The target was a DUF413 domain-containing protein from Zooshikella, possibly just one domain of it.

Target sequence: MSTATLSQSFNTVKRFFDDVHFPYGFQRSGFFSIRESNTLTSIGDALKALSEGSREPQSDEETNFVRVVRGEAAPSTFVEKTWMKYLNKINMEDAYTAVYFDED

Starting nanobody (VHH), numbered sequentially: EVQLVESGGGLVQPGGSLRLSCAASGGTFIAYVMGWFRQAPGKEREFVAAIGWLDGDTAYADSVKGRFTISADNSKNTAYLQMNSLKPEDTAVYYCAKIFLGKKADWGQGTLVTVSS

In silico complex, binder last:
């Protein structure tokens, strides 16, 4: 049985980066711990897709994550807290430039 | 789908006050930012103030610092902009926006504020 088969939540093959907000990576920003940075890099693409609704939750962990992002539950796991910290940081930084965002 | 409704605009004399409201419905994400923006005739829309829904952190354009205060009432899903010491240059259509994931904004219809003697 492969390691990928044992991983039931937040599976993705694509590493996650945000060069706009963190041009030197998450860890070197000074804002995220090593563990937080690794979490964002390894599963952030899945977290983003779940947050946007383009990926449907497929496990209890993913379902609770979606509830947290929707404000239906408080963040409780490390993954949830890390993602909410990331979102809060980028959304506040981007407020000044929202007038230039694409519509919808 | 998020819907945003601004209210509270009107005509006021210089030095006066107004309180704008932005009621949100249809959206559920708690990590978003609610922002106020304004567009004066013949000018580009510009940032005024923002509040983070999760932590209550605030940001203001330099031109309104000390005069405007943004706040939120999460139980009513509403953001407020208290505008004091108004000046003619504050005359604009004021828009609220819900910002999520850095590049996506949902905009309200706007409310007109006119500051004139």

All structures and binding outcomes here came from computation, not experiment.

## Mutant 1: F29S/G102S

In CDR1, F29 packed against target V69 and R70, while G102 in CDR3 grazed target N91 and D94. The binder bearing F29S/G102S was predicted to perform like the running best, which stayed unchanged. S29 hydrogen-bonded to the target's V69 backbone, perhaps offsetting the lost ring, and S102 made little contact.

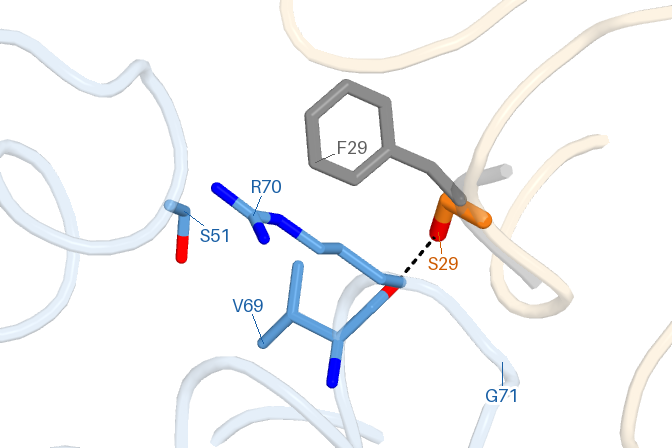
F29S near target V69 and R70, with the old side chain gray, the new one orange and target residues blue. Each close-up shows one of several predicted models, with close polar atoms joined by dashes; the text goes by what most predictions agree on, which may be fewer bonds.

## Mutant 2: Y32R

Y32 in CDR1 only brushed target N91. The predicted effect of Y32R on binding was detrimental. Arginine packed on target V69 and M84 and hydrogen-bonded to the V69 backbone, but binder residues 28–30 lost contacts. A charge may have been poorly suited to this nonpolar patch.

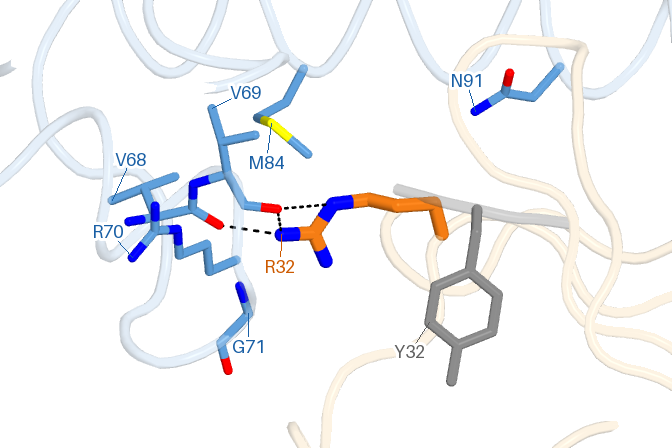
Y32R with target V69, M84 and N91.

## Mutant 3: L101W

L101 in CDR3 packed on target E52 and L87, its backbone hydrogen-bonding to N91. L101W appeared to have no real effect on predicted binding and was not kept. Tryptophan preserved those interactions and reached target K48, S51 and I90, but losses in CDR1 may have cancelled the benefit.

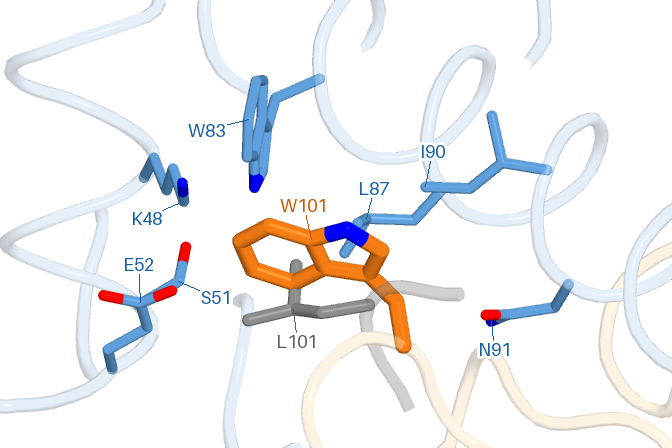
L101W among target K48, E52, L87 and I90.

## Mutant 4: L54I

L54 in CDR2 rested on target M84. In the model, L54I left the complex about as stable as before, and leucine stayed. Isoleucine also packed on M84, as might be expected of an equally sized hydrophobe.

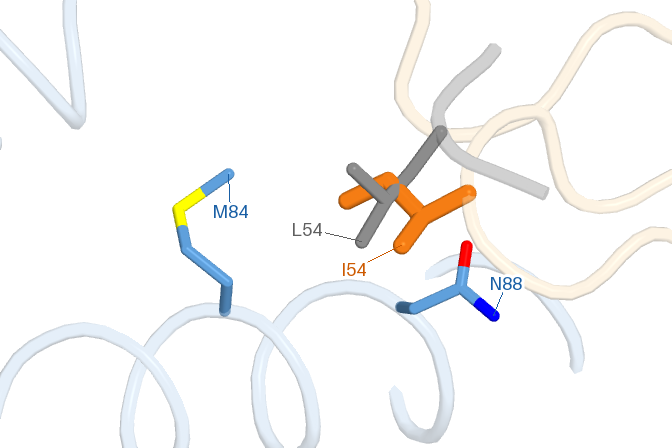
L54I beside target M84 and N88.

## Mutant 5: F29I/A50Y

Binder F29 lay against target V69 and R70, and A50 in CDR2 barely reached M92 and A95. The computed verdict on F29I/A50Y was a heavy loss. No reliable binding mode emerged. Tyrosine may have been too large to fit against the target helix, although F29I could also have contributed.

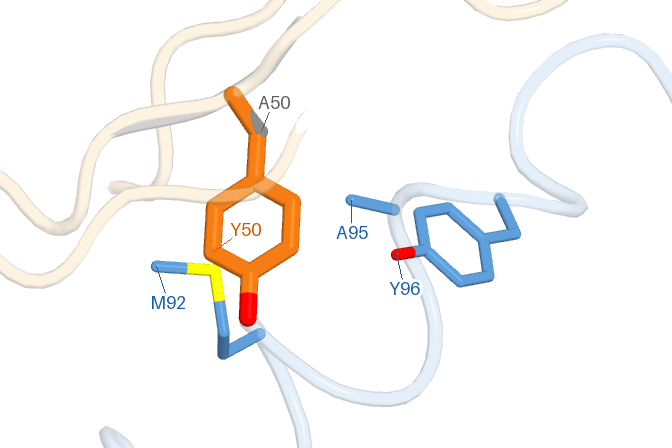
A50Y laid onto the earlier pose, near target M92, A95 and Y96.

## Mutant 6: I99F

I99 in CDR3 packed on the helical target residues A95 and A98. The I99F variant was predicted to bind better and became the running best. Phenylalanine kept both contacts and added target D94, while framework F37 reached A95 and binder A31 gained a backbone hydrogen bond to target V69. The small alanines probably left a shallow surface that a ring covered more fully.

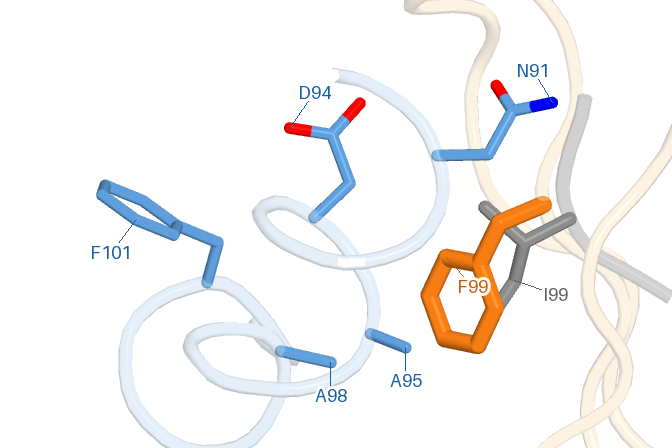
I99F against target D94, A95 and A98.

## Mutant 7: A31F

A31 in CDR1 packed on target V69 and M84, its backbone hydrogen-bonding to V69 and N91. The binder bearing A31F underperformed the running best in the prediction. The ring added target L87, but the hydrogen bond to V69 disappeared, suggesting that bulk displaced the loop.

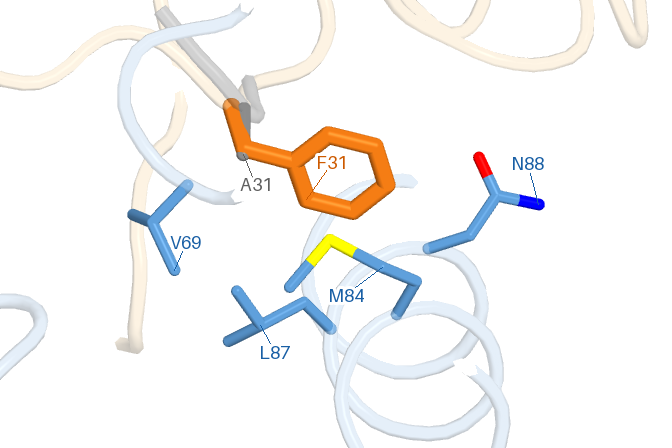
A31F among target V69, M84 and L87.

## Mutant 8: L54S/F99L

Binder L54 now touched target G71, and F99 covered D94, A95 and A98. The modelled effect of L54S/F99L on binding was severely detrimental. The pose shifted, with S54 grazing target N88 and L99 lying on A95 and Y100. Losing the ring was a plausible cause, but the substitutions were not separated.

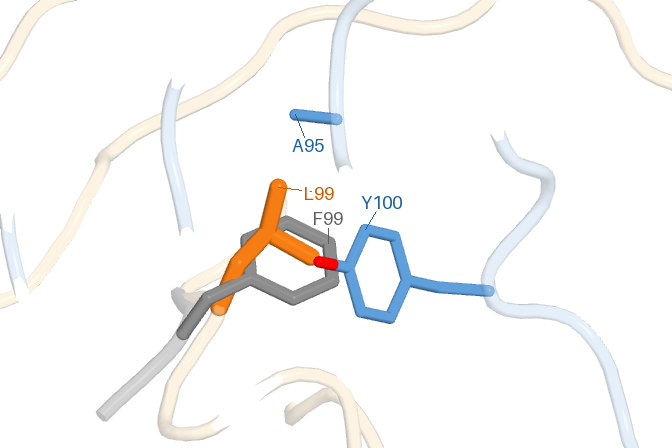
F99L near target A95 and Y100, with the old binder laid onto the new pose.

## Mutant 9: V33H

V33 in CDR1 packed on target N91 and M92. V33H appeared to impair predicted binding greatly. No convincing complex was found, possibly because a larger, polar ring could not occupy valine's place against the helix.

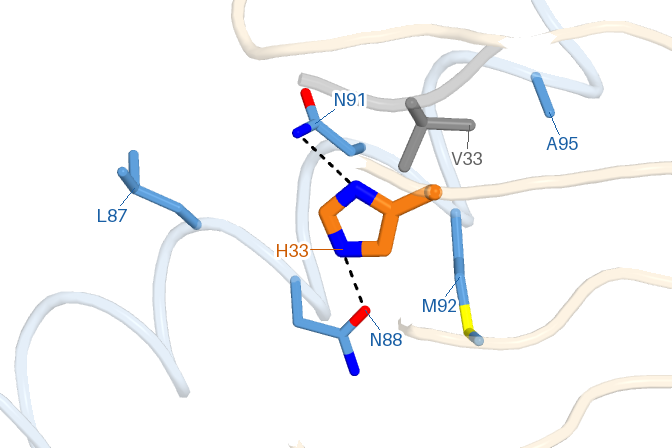
V33H near target N91 and M92.

## Mutant 10: A50L/G102Y

Binder A50 made marginal contact with target M92 and A95, as G102 did with I90, N91 and D94. A50L/G102Y was computed to destabilize the complex sharply, leaving no dependable pose. Both pairs that enlarged position 50 had now fared badly, hinting at limited room there, though tyrosine at 102 could equally have interfered.

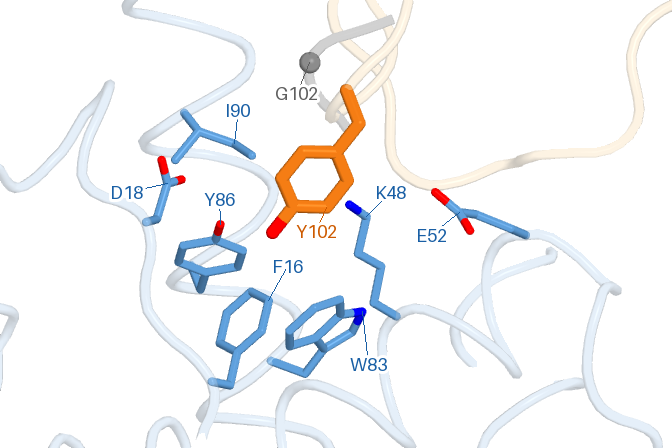
G102Y laid onto the earlier pose, near target K48, Y86 and I90.

## Mutant 11: V33R

Binder V33 still sat against target N91 and M92. For V33R, the predicted verdict was a major loss. As with histidine, the binder found no reliable placement, which suggested that this site needed something compact and nonpolar.

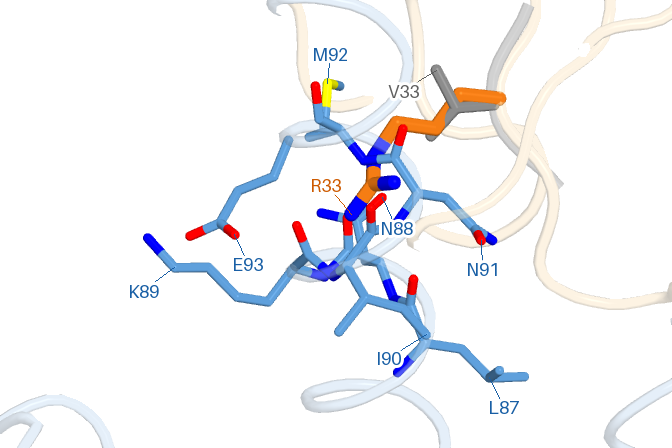
V33R laid onto the earlier pose, near target N88, N91 and M92.

## Mutant 12: I30G/W53F

I30 in CDR1 packed on target R70 and G71, whereas W53 in CDR2 had no consistent target contact. The I30G/W53F variant bound better, by prediction, and both substitutions were carried forward. G30 only skimmed target V69 and R70, and F53 likewise made no lasting contact, so the contacts did not explain the gain.

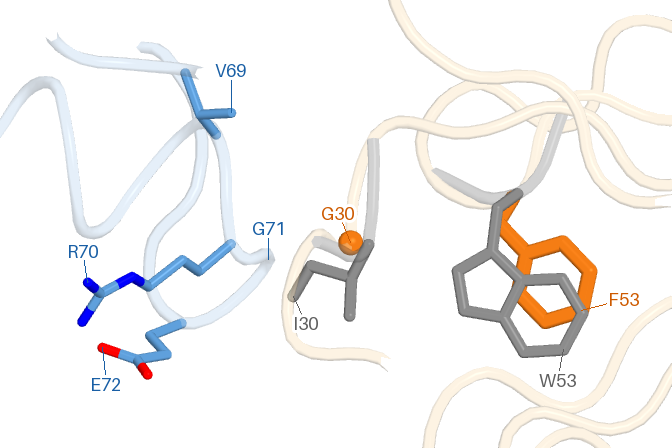
I30G/W53F, with target V69, R70 and G71.

## Mutant 13: F99I

Binder F99 spanned target N91, D94, A95 and A98. The binder bearing the reversion F99I was predicted to fall far below the running best. Isoleucine kept only N91 and A95, and the binder lost both the F37 contact with A95 and the A31 hydrogen bond to V69. The ring probably helped seat the wider interface.

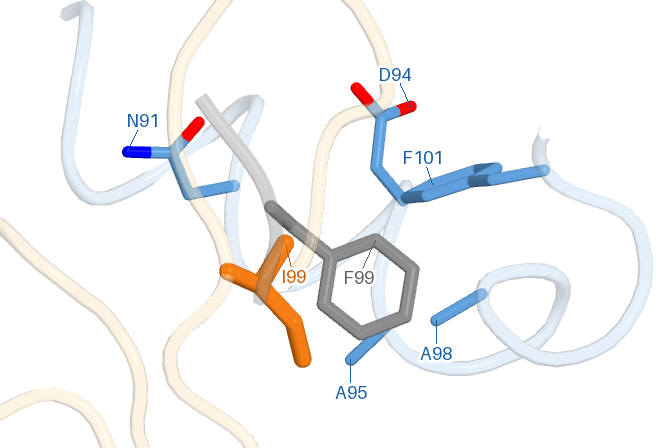
F99I beside target N91, D94, A95 and A98.

## Mutant 14: G30I

Binder G30 lay just within reach of target V69 and R70. The computed effect of G30I on binding was unfavorable, even though isoleucine regained packing on R70. With F53 unchanged, this showed that glycine itself helped, perhaps by letting CDR1 adopt a more suitable backbone conformation.

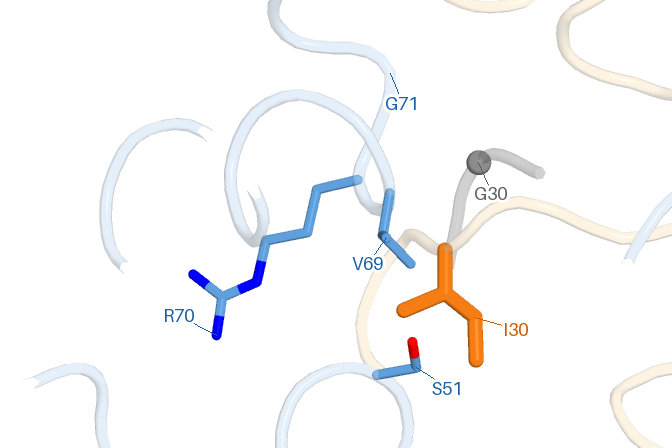
G30I near target V69, R70 and G71.

## Mutant 15: L54G

Binder L54 packed on target G71 and M84. L54G appeared to improve predicted binding and became the running best. Glycine gave up both contacts and merely brushed target N88, so added packing was not the explanation. Since isoleucine had been neutral, removing bulk or freeing the backbone may have been what mattered.

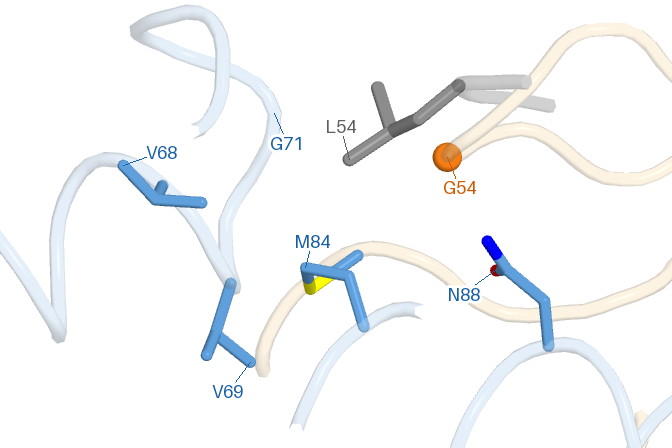
L54G near target G71, M84 and N88.

## Mutant 16: F100I

F100 in CDR3 packed on target V69 and L87. F100I greatly destabilized the modelled complex and was not kept. Isoleucine only grazed target N91, binder A31 lost its hydrogen bond to V69, and L101 lost target K48 and E52. The ring's reach was probably needed to bridge the two hydrophobic residues and position the neighboring loops.

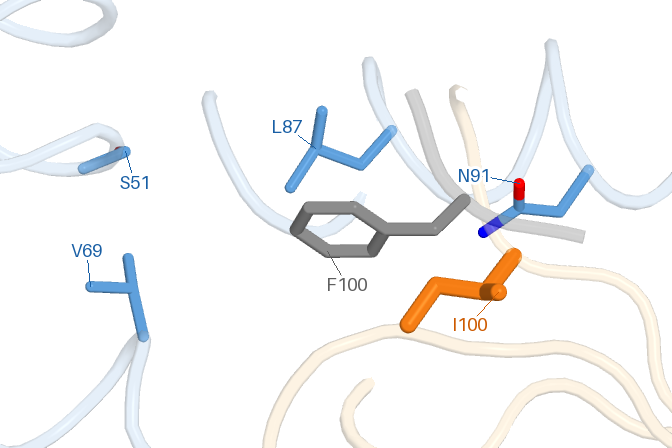
F100I with target V69, L87 and N91.

## The final design

The best design carried I30G/W53F/L54G/I99F. It was predicted to bind far better than the starting nanobody, with a confidently modelled interface.

Final sequence: EVQLVESGGGLVQPGGSLRLSCAASGGTFGAYVMGWFRQAPGKEREFVAAIGFGDGDTAYADSVKGRFTISADNSKNTAYLQMNSLKPEDTAVYYCAKFFLGKKADWGQGTLVTVSS

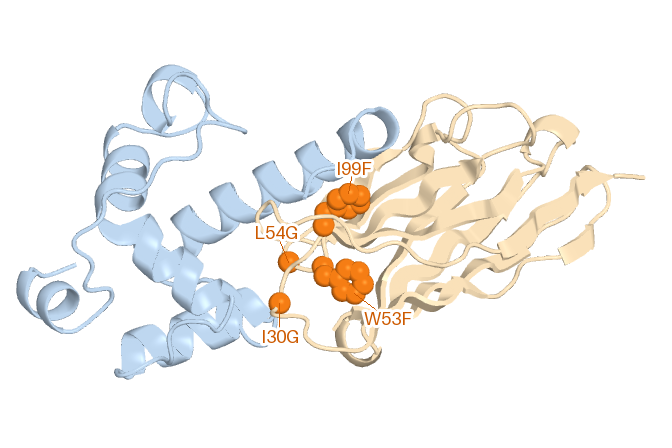
The final complex, with the target pale blue, the binder pale orange and side chains that differ from the start as orange spheres.

## What the target wants

The predictions favored aromatic rings at two CDR3 positions, with F99 covering target N91, D94, A95 and A98, and F100 bridging V69 and L87. Leucine sufficed at binder position 101, where tryptophan brought no net gain. The backbones of binder A31 and L101 hydrogen-bonded to target N91, and A31 also to V69. Framework F37, F47 and W107, never varied, covered the target's A95–V99 stretch.

Elsewhere on the binder, the predictions favored small residues: alanine at 31, valine at 33, glycine at 30 and 54, and, less certainly, alanine at 50. They disfavored aliphatic replacements for either CDR3 ring, bulk at 31, arginine at 32, and large polar side chains at 33. Extra contacts alone were a poor guide, since both glycines gave up packing and still improved predicted binding.